The binder covered a surface made largely of loops, with a few helices and a strand alongside, where aromatic side chains lay among charged and polar ones. This surface belonged to a DUF3891 domain-containing protein from Bacillaceae, and the sequence used may represent just one domain of it.

Target sequence: MIVNDFGDYYELIDQHEHARVSWCLAKEWGDAALEKEPLYEEVLQAIRHHDRAWIPLDQSPTINMEKGAPHSFTDYPETKKLAAYQKGIEEVTAMHKYSGLLVSLHYSSFFGESSSKEGQIFLRSEEKRQKWLRKELIEEEMEGRKEEWHLSLLQFCDDLSLYACMNKPGAAKEEEINWFKHGFRHTFPFLNEDVIYPLYRTNQEITLQPFPLKRRVTVSIQGKKVRKRTIERDGLEIAFANAESCERVLTFC

The starting design was an 88-residue minibinder that met the target with two helices.

Starting sequence: GMSPTGMRYEIRILSRELIDNKTLLKNPRKKLARLKSDYKANRGSMSEAERAAARAKIRQVARQVRAVEKDVRELRAAIRALQDALAQ

Structure prediction before any mutation:
């Protein structure tokens, strides 16, 4: 769940809705070489479903007792999150092994030596899955497995969608989350390996310099408004079940 | 101050930012090295305007790299301080 605090209420955006936005961006990718990739549809599928793991978790949000706010994906209890990640990766793998491989690589990229014991166990388990998936794809003679390139695209679309969803519309640079203060981490040859910088220029426009899409893209991002007073009165479960739907309409240009 | 649970959440947030910044450095560092190499190889055949533009681009990319490197150092220090506090 992406959780934005608007003072009187939280805006809650499902991780899977953010993944849909990521997919909208990927379909408009500016490098025409992408559409010619043998595994193009499997890359798009991985992007569309890269946060599928979050569907059951986001249906029943819970309070972060430390913050007094709903748990976001950044502070979600680790044991439940990692179990959901494994199930989500299995579900995407059942759609296609290459799509599953990309989502496994994506989630694995958040763990390393400084991770908890559970995180390291998850990482080792996923490394075994990745080895098995690569072997299966080789036996099936799947060509065009350009993992590094395809993962960079998935993670760029993820990062751009997170930028859009995790900041208030029209946020000034000093109000933004710190994750993207230096631009986006992935660069691409068709843009001369320049770092891509986002700006929430207006409440409805995000500019990108250099521009990585083949045209302007307008998306609608669905969310829920959950009033803080309703949470206090009825608890989060009831407040969320009865929450008003809301929408962001954003243009990337 | 921050509780042990709060420190663990902060470490997760900072660790994600650290991973992203380290990843961000990979390609700009390669680009900077390539720009410097190309300039050294080609400066004799460049006009003064071309040399000035090339040097300006090198400085721009070098500033980007240095800013991220500074933040990587600060993030590592912040994470270490929280880990040390949790060990108390």
């Amino acid at each position: 769940m992406i959780v934005n605090d608007f003072g009187d209420y939280y805006e809650l955006i499902d991780q899977h809705e953010h993944a849909r936005v990521s997919w909208c961006l990927a379909k408009e990718w500016g490098d025409a070489a992408l559409e010619k990739e043998p595994l193009y549809e499997e890359v798009l599928q991985a992007i569309r479903h890269h946060d599928r793991a979050w569907i059951p978790l986001d249906q029943s949000p819970t309070i972060n007792m430390e913050k007094g706010a709903p748990h976001s994906f950044t502070d979600y209890p680790e044991t439940k999150k990692l179990a959901a990640y494994q199930k989500g990766i299995e579900e995407v793998t059942a759609m296609h092994k290459y799509s599953g491989l990309l989502v496994s690589l994506h989630y694995s990229s958040f763990f390393g030596e400084s991770s908890s014991k559970e995180g390291q166990i998850f990482l080792r388990s996923e490394e075994k899955r990745q080895k098995w998936l690569r072997k299966e794809l080789i036996e099936e003679e799947m060509e065009g497995r350009k993992e590094e390139w395809h993962l960079s695209l998935l993670q760029f679309c993820d990062d751009l969608s997170l930028y859009a969803c995790m900041n208030k519309p029209g946020a000034a640079k000093e109000e933004e989350i710190n994750w993207f203060k230096h631009g986006f981490r992935h660069t691409f040859p068709f843009l001369n390996e320049d770092v891509i910088y986002p700006l929430y220029r207006t409440n409805q426009e995000i500019t990108l310099q250099p521009f990585p899409l083949k045209r302007r893209v307008t998306v609608s991002i669905q969310g829920k408004k959950v009033r803080k007073r309703t949470i206090e009165r009825d608890g989060l479960e009831i407040a969320f079940a009865n929450a008003e739907s809301c929408e962001r309409v954003l243009t990337f240009c | 101050g921050m509780s042990p649970t709060g420190m663990r959440y902060e470490i997760r947030i900072l660790s994600r930012e650290l991973i992203d910044n380290k990843t961000l450095l990979k390609n700009p560092r390669k680009k900077l090295a390539r720009l410097k190499s190309d300039y050294k190889a080609n400066r004799g055949s460049m006009s003064e305007a071309e040399r000035a533009a090339a040097r300006a681009k090198i400085r721009q990319v070098a500033r980007q790299v240095r800013a991220v490197e500074k933040d990587v150092r600060e993030l590592r220090a912040a994470i270490r301080a929280l880990q040390d506090a949790l060990a108390q």

All structures and binding effects described here came from computation, not from measurement. Each trial made substitutions in the parent, meaning the best design up to that point, and was judged against it.

## Trial 1: p.Arg16His and p.Arg34Pro

In the binder's first helix, Arg16 lay against target Phe110 and Trp179 and formed a salt bridge with target Asp159, while Arg34 had no lasting contact. Replacing both was predicted to be very harmful, and the parent stayed. The variant could not be placed reliably on the target. Proline lacks the backbone hydrogen-bond donor that a helix needs, making it a plausible culprit, although the two effects were not separated.

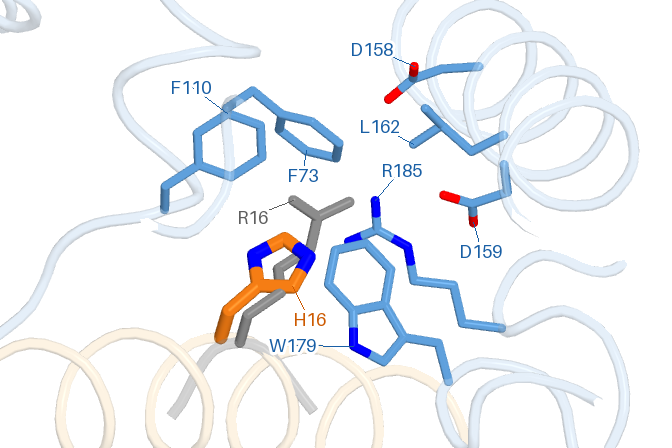
The p.Arg16His site, with the old side chain gray, the new one orange and target residues blue, including Phe110, Asp159 and Trp179. Each close-up shows one of several predicted models, with close polar atoms joined by dashes; the text follows the consensus of the predictions, so the two can differ.

## Trial 2: p.Asp71Thr

Asp71, in the binder's second helix, formed a salt bridge with target Lys181 and both touched and hydrogen-bonded to target His182. Threonine was predicted to be helpful and entered the parent. It preserved the His182 interactions but gave up the salt bridge, so that charge pair was apparently dispensable. The contacts alone did not explain the gain.

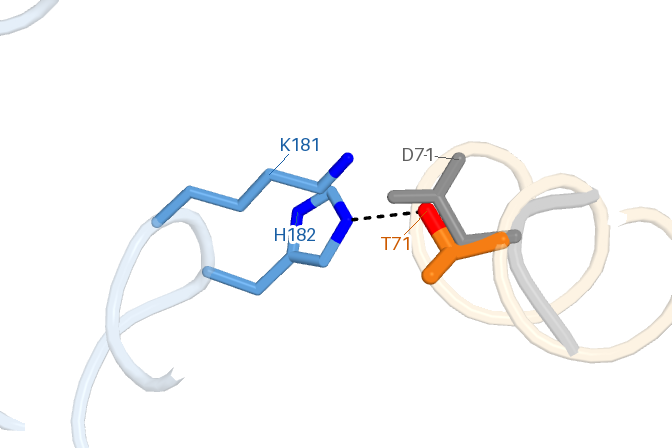
The p.Asp71Thr substitution beside target Lys181 and His182.

## Trial 3: p.Arg12Gln and p.Asp20Arg

On the first helix, binder Arg12 hydrogen-bonded to the backbone of target Tyr76 but sat near target Lys81, another positive charge. Binder Asp20 paired with target Arg185. Together the substitutions were predicted to be helpful, and both were carried forward.

Gln12 kept the backbone bond and added a hydrogen bond to Lys81, plausibly turning repulsion into attraction. Arg20 formed a salt bridge with target Asp159 and rested against target Trp179 and Arg185, despite sharing the latter's charge. Neither substitution could be credited alone.

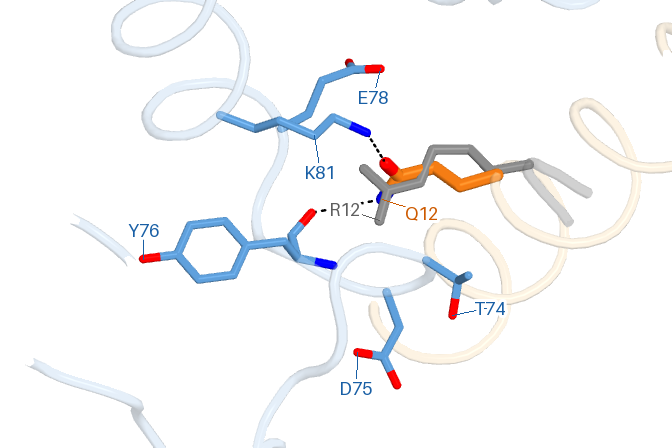
The p.Arg12Gln substitution among target residues including Asp75, Tyr76 and Lys81.

## Trial 4: p.Lys57Leu and p.Arg76Tyr

Lys57 and Arg76, in the binder's second helix, formed salt bridges with target Asp194 and Glu113, respectively. Exchanging them was predicted to be harmless but brought no gain, so the parent stood. Neither new side chain held a contact with the target. Exposed salt bridges often contribute little because water competes for the charges, which may have applied here.

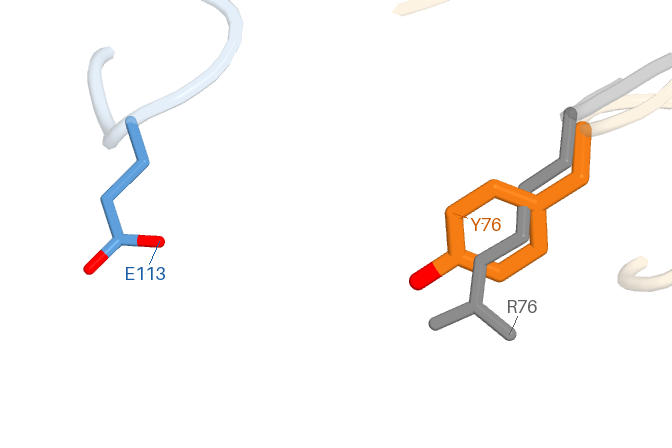
The p.Arg76Tyr substitution near target Glu113.

## Trial 5: p.Glu17Tyr and p.Ile79Met

Binder Glu17, in the first helix, leaned on target Asn178 and Trp179, while Ile79 in the second grazed target Ser114. The predicted effect was neutral, and the pair was dropped. Tyr17 kept the same neighbours and hydrogen-bonded to the Asn178 backbone, whereas Met79 found no partner. Contacts with target Phe111 and Glu113 disappeared elsewhere, perhaps offsetting the new bond.

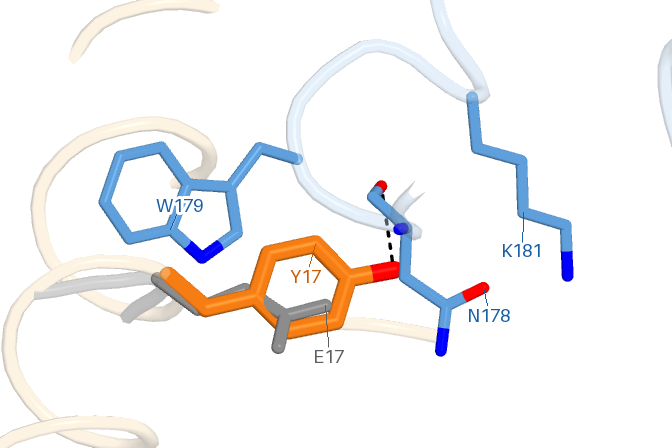
The p.Glu17Tyr substitution with target Asn178, Trp179 and Lys181.

## Trial 6: p.Glu74Gln

Glu74, in the binder's second helix, had no persistent contact with the target. Removing its charge was predicted to make no real difference, and the parent was retained. Glutamine was equally uninvolved, as suited a position outside the interface.

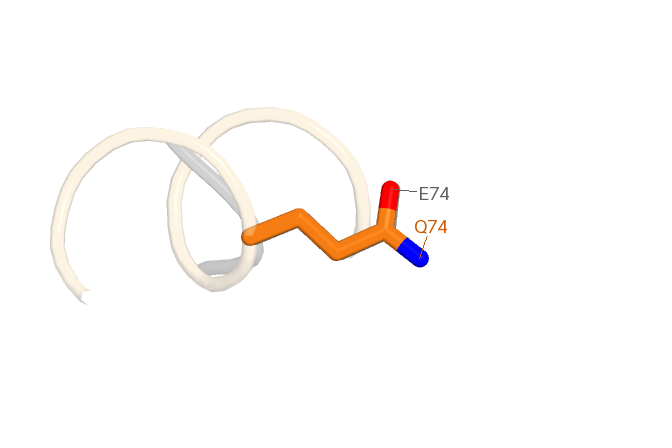
The p.Glu74Gln substitution, with no target residue near enough to draw.

## Trial 7: p.Gln12Lys and p.Lys57Leu

Binder Gln12 hydrogen-bonded to target Lys81 and the Tyr76 backbone, and binder Lys57 paired with target Asp194. This combination was predicted to be severely harmful and was discarded.

Lys12 only brushed target Glu78, Leu57 made no stable contact, and binder Thr5 and Tyr9 lost some packing. Because p.Lys57Leu had been tolerated in trial 4, suspicion fell on position 12. Lysine probably restored the repulsion with Lys81 without the backbone bond that the original arginine had supplied.

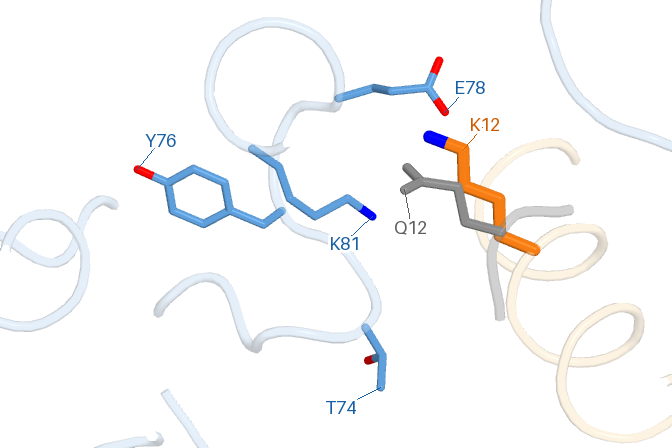
The p.Gln12Lys substitution with target Thr74, Tyr76, Glu78 and Lys81.

## Trial 8: p.Asp38Glu

Asp38 lay in the binder's first helix without a regular target partner. Lengthening it was predicted to be harmless, though no improvement, and the parent remained. Glu38 also stayed unengaged. Contacts with target Asn178 and Glu113 faded elsewhere, suggesting that they mattered little.

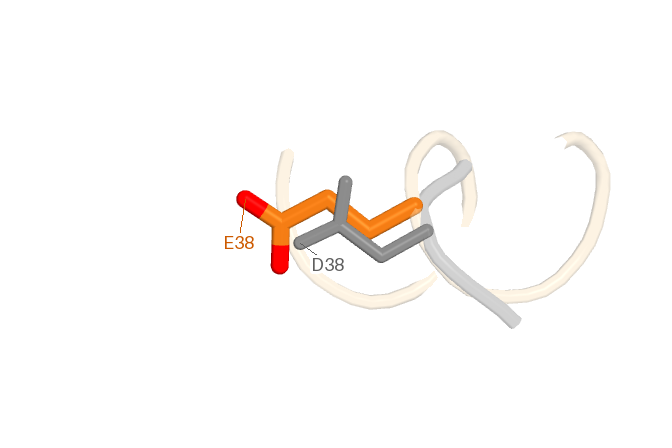
The p.Asp38Glu substitution, with no target residue within drawing range.

## Trial 9: p.Arg16Val

In this parent, binder Arg16 rested on target Phe110 and Trp179, while binder Arg20 now held the salt bridge to target Asp159. Valine left predicted binding about level and was not adopted. It still reached Trp179, and binder Gln12 gained a hydrogen bond to the backbone of target Thr74. Arginine therefore seemed unnecessary at position 16 in this setting, consistent with a role for proline in trial 1, though that parent differed.

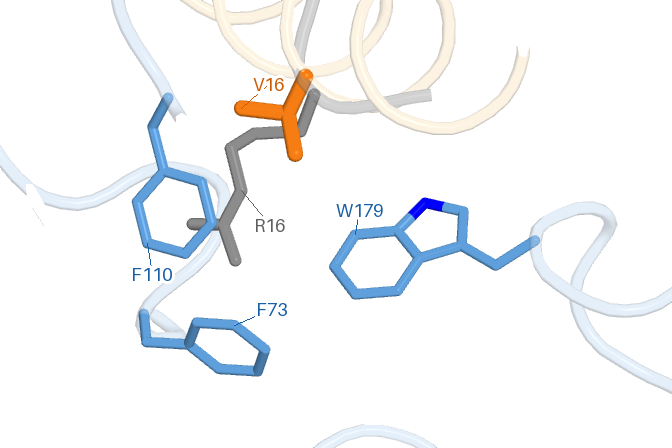
The p.Arg16Val substitution beside target Phe73, Phe110 and Trp179.

## Trial 10: p.Asn27Leu

Asn27, in the binder's first helix, sat against target Thr187 and hydrogen-bonded to it. On its own, this substitution was predicted to be very harmful, so asparagine stayed. No dependable bound arrangement emerged from which to read new contacts. Leucine is similar in size but its side chain cannot hydrogen-bond, so it may have left polar groups on this target loop unsatisfied.

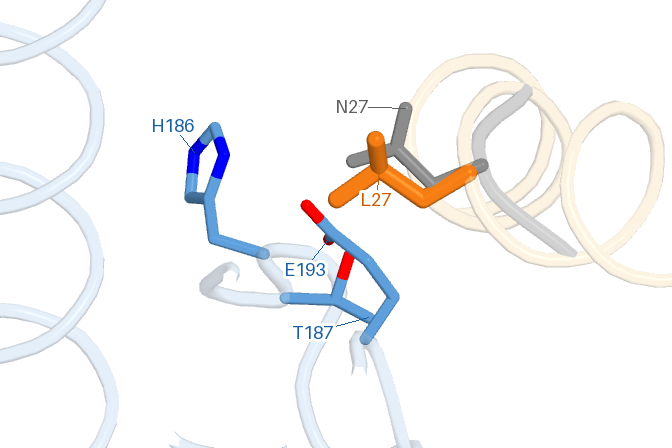
The p.Asn27Leu variant laid onto the parent's pose, near target His186, Thr187 and Glu193.

## Trial 11: p.Gln64Met and p.Ala67Ile

Along the binder's second helix, Gln64 hydrogen-bonded to target Tyr197 and Ala67 skimmed target His182. The more hydrophobic pair was predicted to be neutral and was set aside. Met64 only grazed target Val195 and Tyr197, and Ile67 touched His182 as lightly as alanine had. The added bulk apparently found little to pack into.

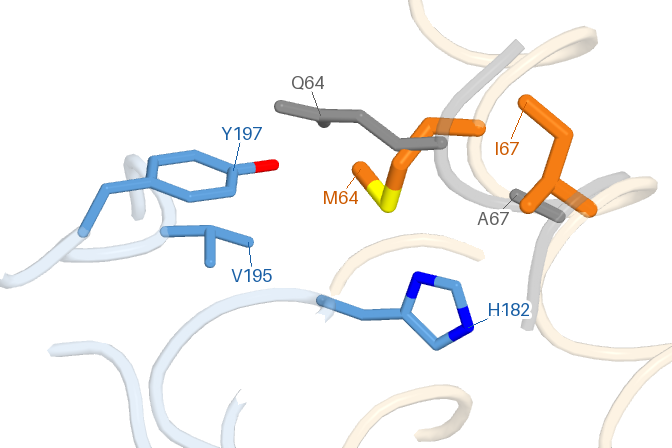
The p.Gln64Met and p.Ala67Ile substitutions with target His182, Val195 and Tyr197.

## Trial 12: p.Ile13Leu and p.Arg20Glu

In the first helix, binder Ile13 contacted target Thr74, and binder Arg20 engaged target Asp159, Trp179 and Arg185. The substitutions were predicted to be harmless, without displacing the parent.

Leu13 kept Thr74 and also reached Trp179. Glu20 sat near the like-charged Asp159 but paired with Arg185, while binder Arg16 took up salt bridges with target Asp158 and Asp159. This patch offered both charges, which probably let the binder's side chains trade partners.

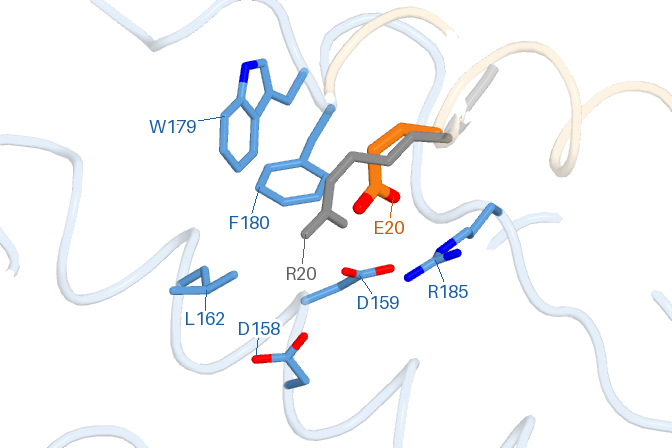
The p.Arg20Glu substitution among target residues including Asp158, Asp159, Trp179 and Arg185.

## Trial 13: p.Leu18Met and p.Ala67Gly

Binder Leu18, in the first helix, and Ala67, in the second, made only glancing contact with target Glu113 and His182, respectively. No appreciable change was predicted, and neither substitution was kept. Met18 had no consistent partner and Gly67 still brushed His182, suggesting that both positions were peripheral.

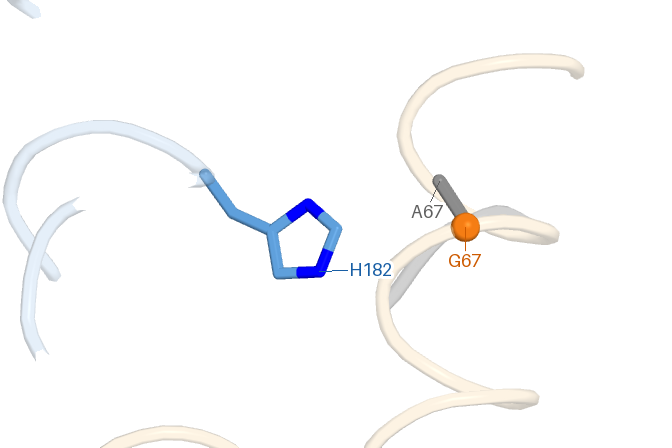
The p.Ala67Gly substitution next to target His182.

## Trial 14: p.Tyr9Asp and p.Pro28Thr

Within the first helix, binder Tyr9 spread across target Asn64, Glu66, His71 and Asp75, while binder Pro28 just reached target Val195. The pair was predicted to be helpful, and this variant became the parent.

Asp9 hydrogen-bonded to Asn64 and lay against Asp75 despite their shared charge, while Thr28 still only grazed Val195. Binder Arg16 gained packing with target Phe73, as did binder Leu24 with Val195, but binder Gln12, Ile13 and Ile19 lost contacts, including the bond to the target Tyr76 backbone. Removing proline may have let the helix settle differently, or the new hydrogen bond may have helped; the trial could not distinguish these.

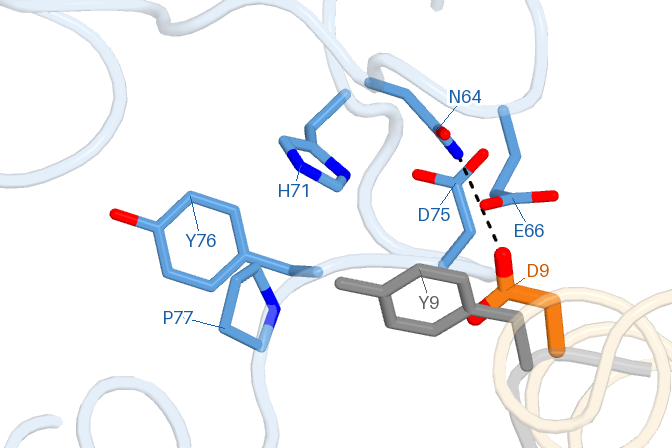
The p.Tyr9Asp substitution among target residues including Asn64, Glu66, His71 and Asp75.

## Trial 15: p.Ile19Thr and p.Gln64Leu

Binder Ile19, in the first helix, pressed against target Phe110, and binder Gln64 hydrogen-bonded to target Tyr197. Changing both was predicted to be neither helpful nor harmful, leaving the parent in place. Thr19 lightly touched target Ser109 and Arg185, while Leu64 settled against target Val195. That packing, with a restored contact between binder Ile13 and target Thr74, may have balanced the losses.

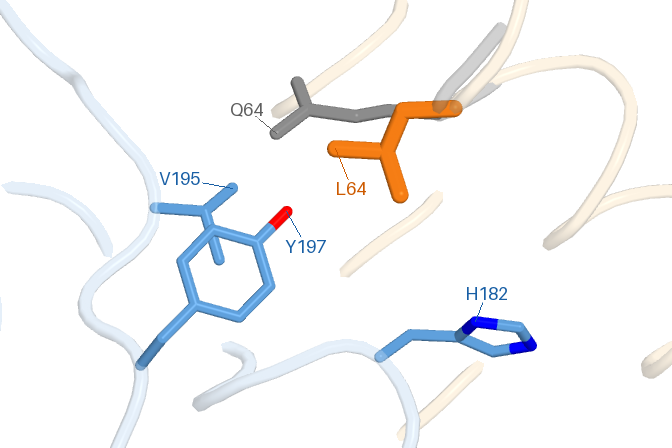
The p.Gln64Leu substitution with target His182, Val195 and Tyr197.

## Trial 16: p.Lys57Met

Binder Lys57 still formed its salt bridge with target Asp194. Methionine was predicted to be harmless but offered no advantage and was not retained. It made no lasting target contact, supporting the inference from trial 4 that this salt bridge was expendable.

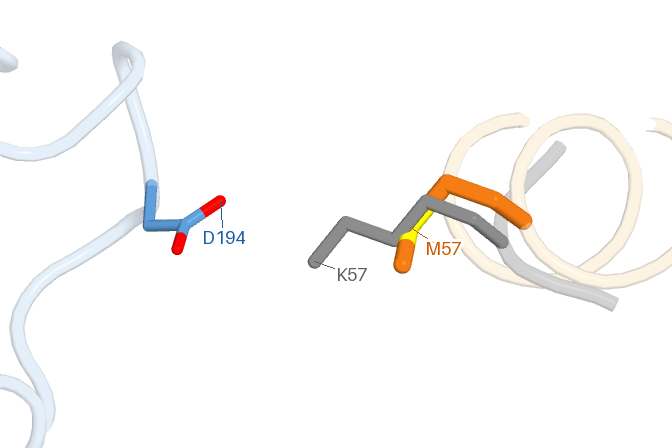
The p.Lys57Met substitution near target Asp194.

## The best design

The best design came from trial 14 and carried p.Tyr9Asp, p.Arg12Gln, p.Asp20Arg, p.Pro28Thr and p.Asp71Thr. It was predicted to be a far better binder than the starting design, with a confidently modelled interface.

Final sequence: GMSPTGMRDEIQILSRELIRNKTLLKNTRKKLARLKSDYKANRGSMSEAERAAARAKIRQVARQVRAVEKTVRELRAAIRALQDALAQ

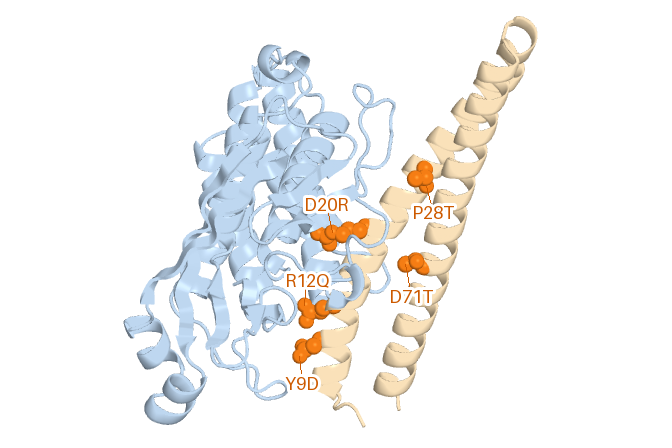
The whole final complex, with the target pale blue, the binder pale orange and side chains that differ from the start as orange spheres.

## What this target wanted from a binder

The predictions favored an interface carried mainly by the first helix. Binder positions 16, 17, 19 and 20 covered the aromatic patch around target Phe110 and Trp179, while binder Thr23 and Leu24 lay against target Arg185. Varied side chains were tolerated over the aromatic patch, including either charge at position 20 when it had an oppositely charged partner.

Preferences appeared sharper at the polar sites, where uncharged hydrogen-bonding side chains were favored: glutamine at binder position 12 facing target Lys81, asparagine at 27 against the target loop (bonded to the Arg185 backbone in the final model), and threonine at 71 on target His182. Binder Asp9 and Thr28 were supported only as a pair.

The predictions argued against leucine at position 27 and, less directly, against lysine at 12 and proline within the first helix. They gave little reason to protect the salt bridges of binder Lys57 and Arg76, or to add hydrophobic bulk at positions 64 and 67.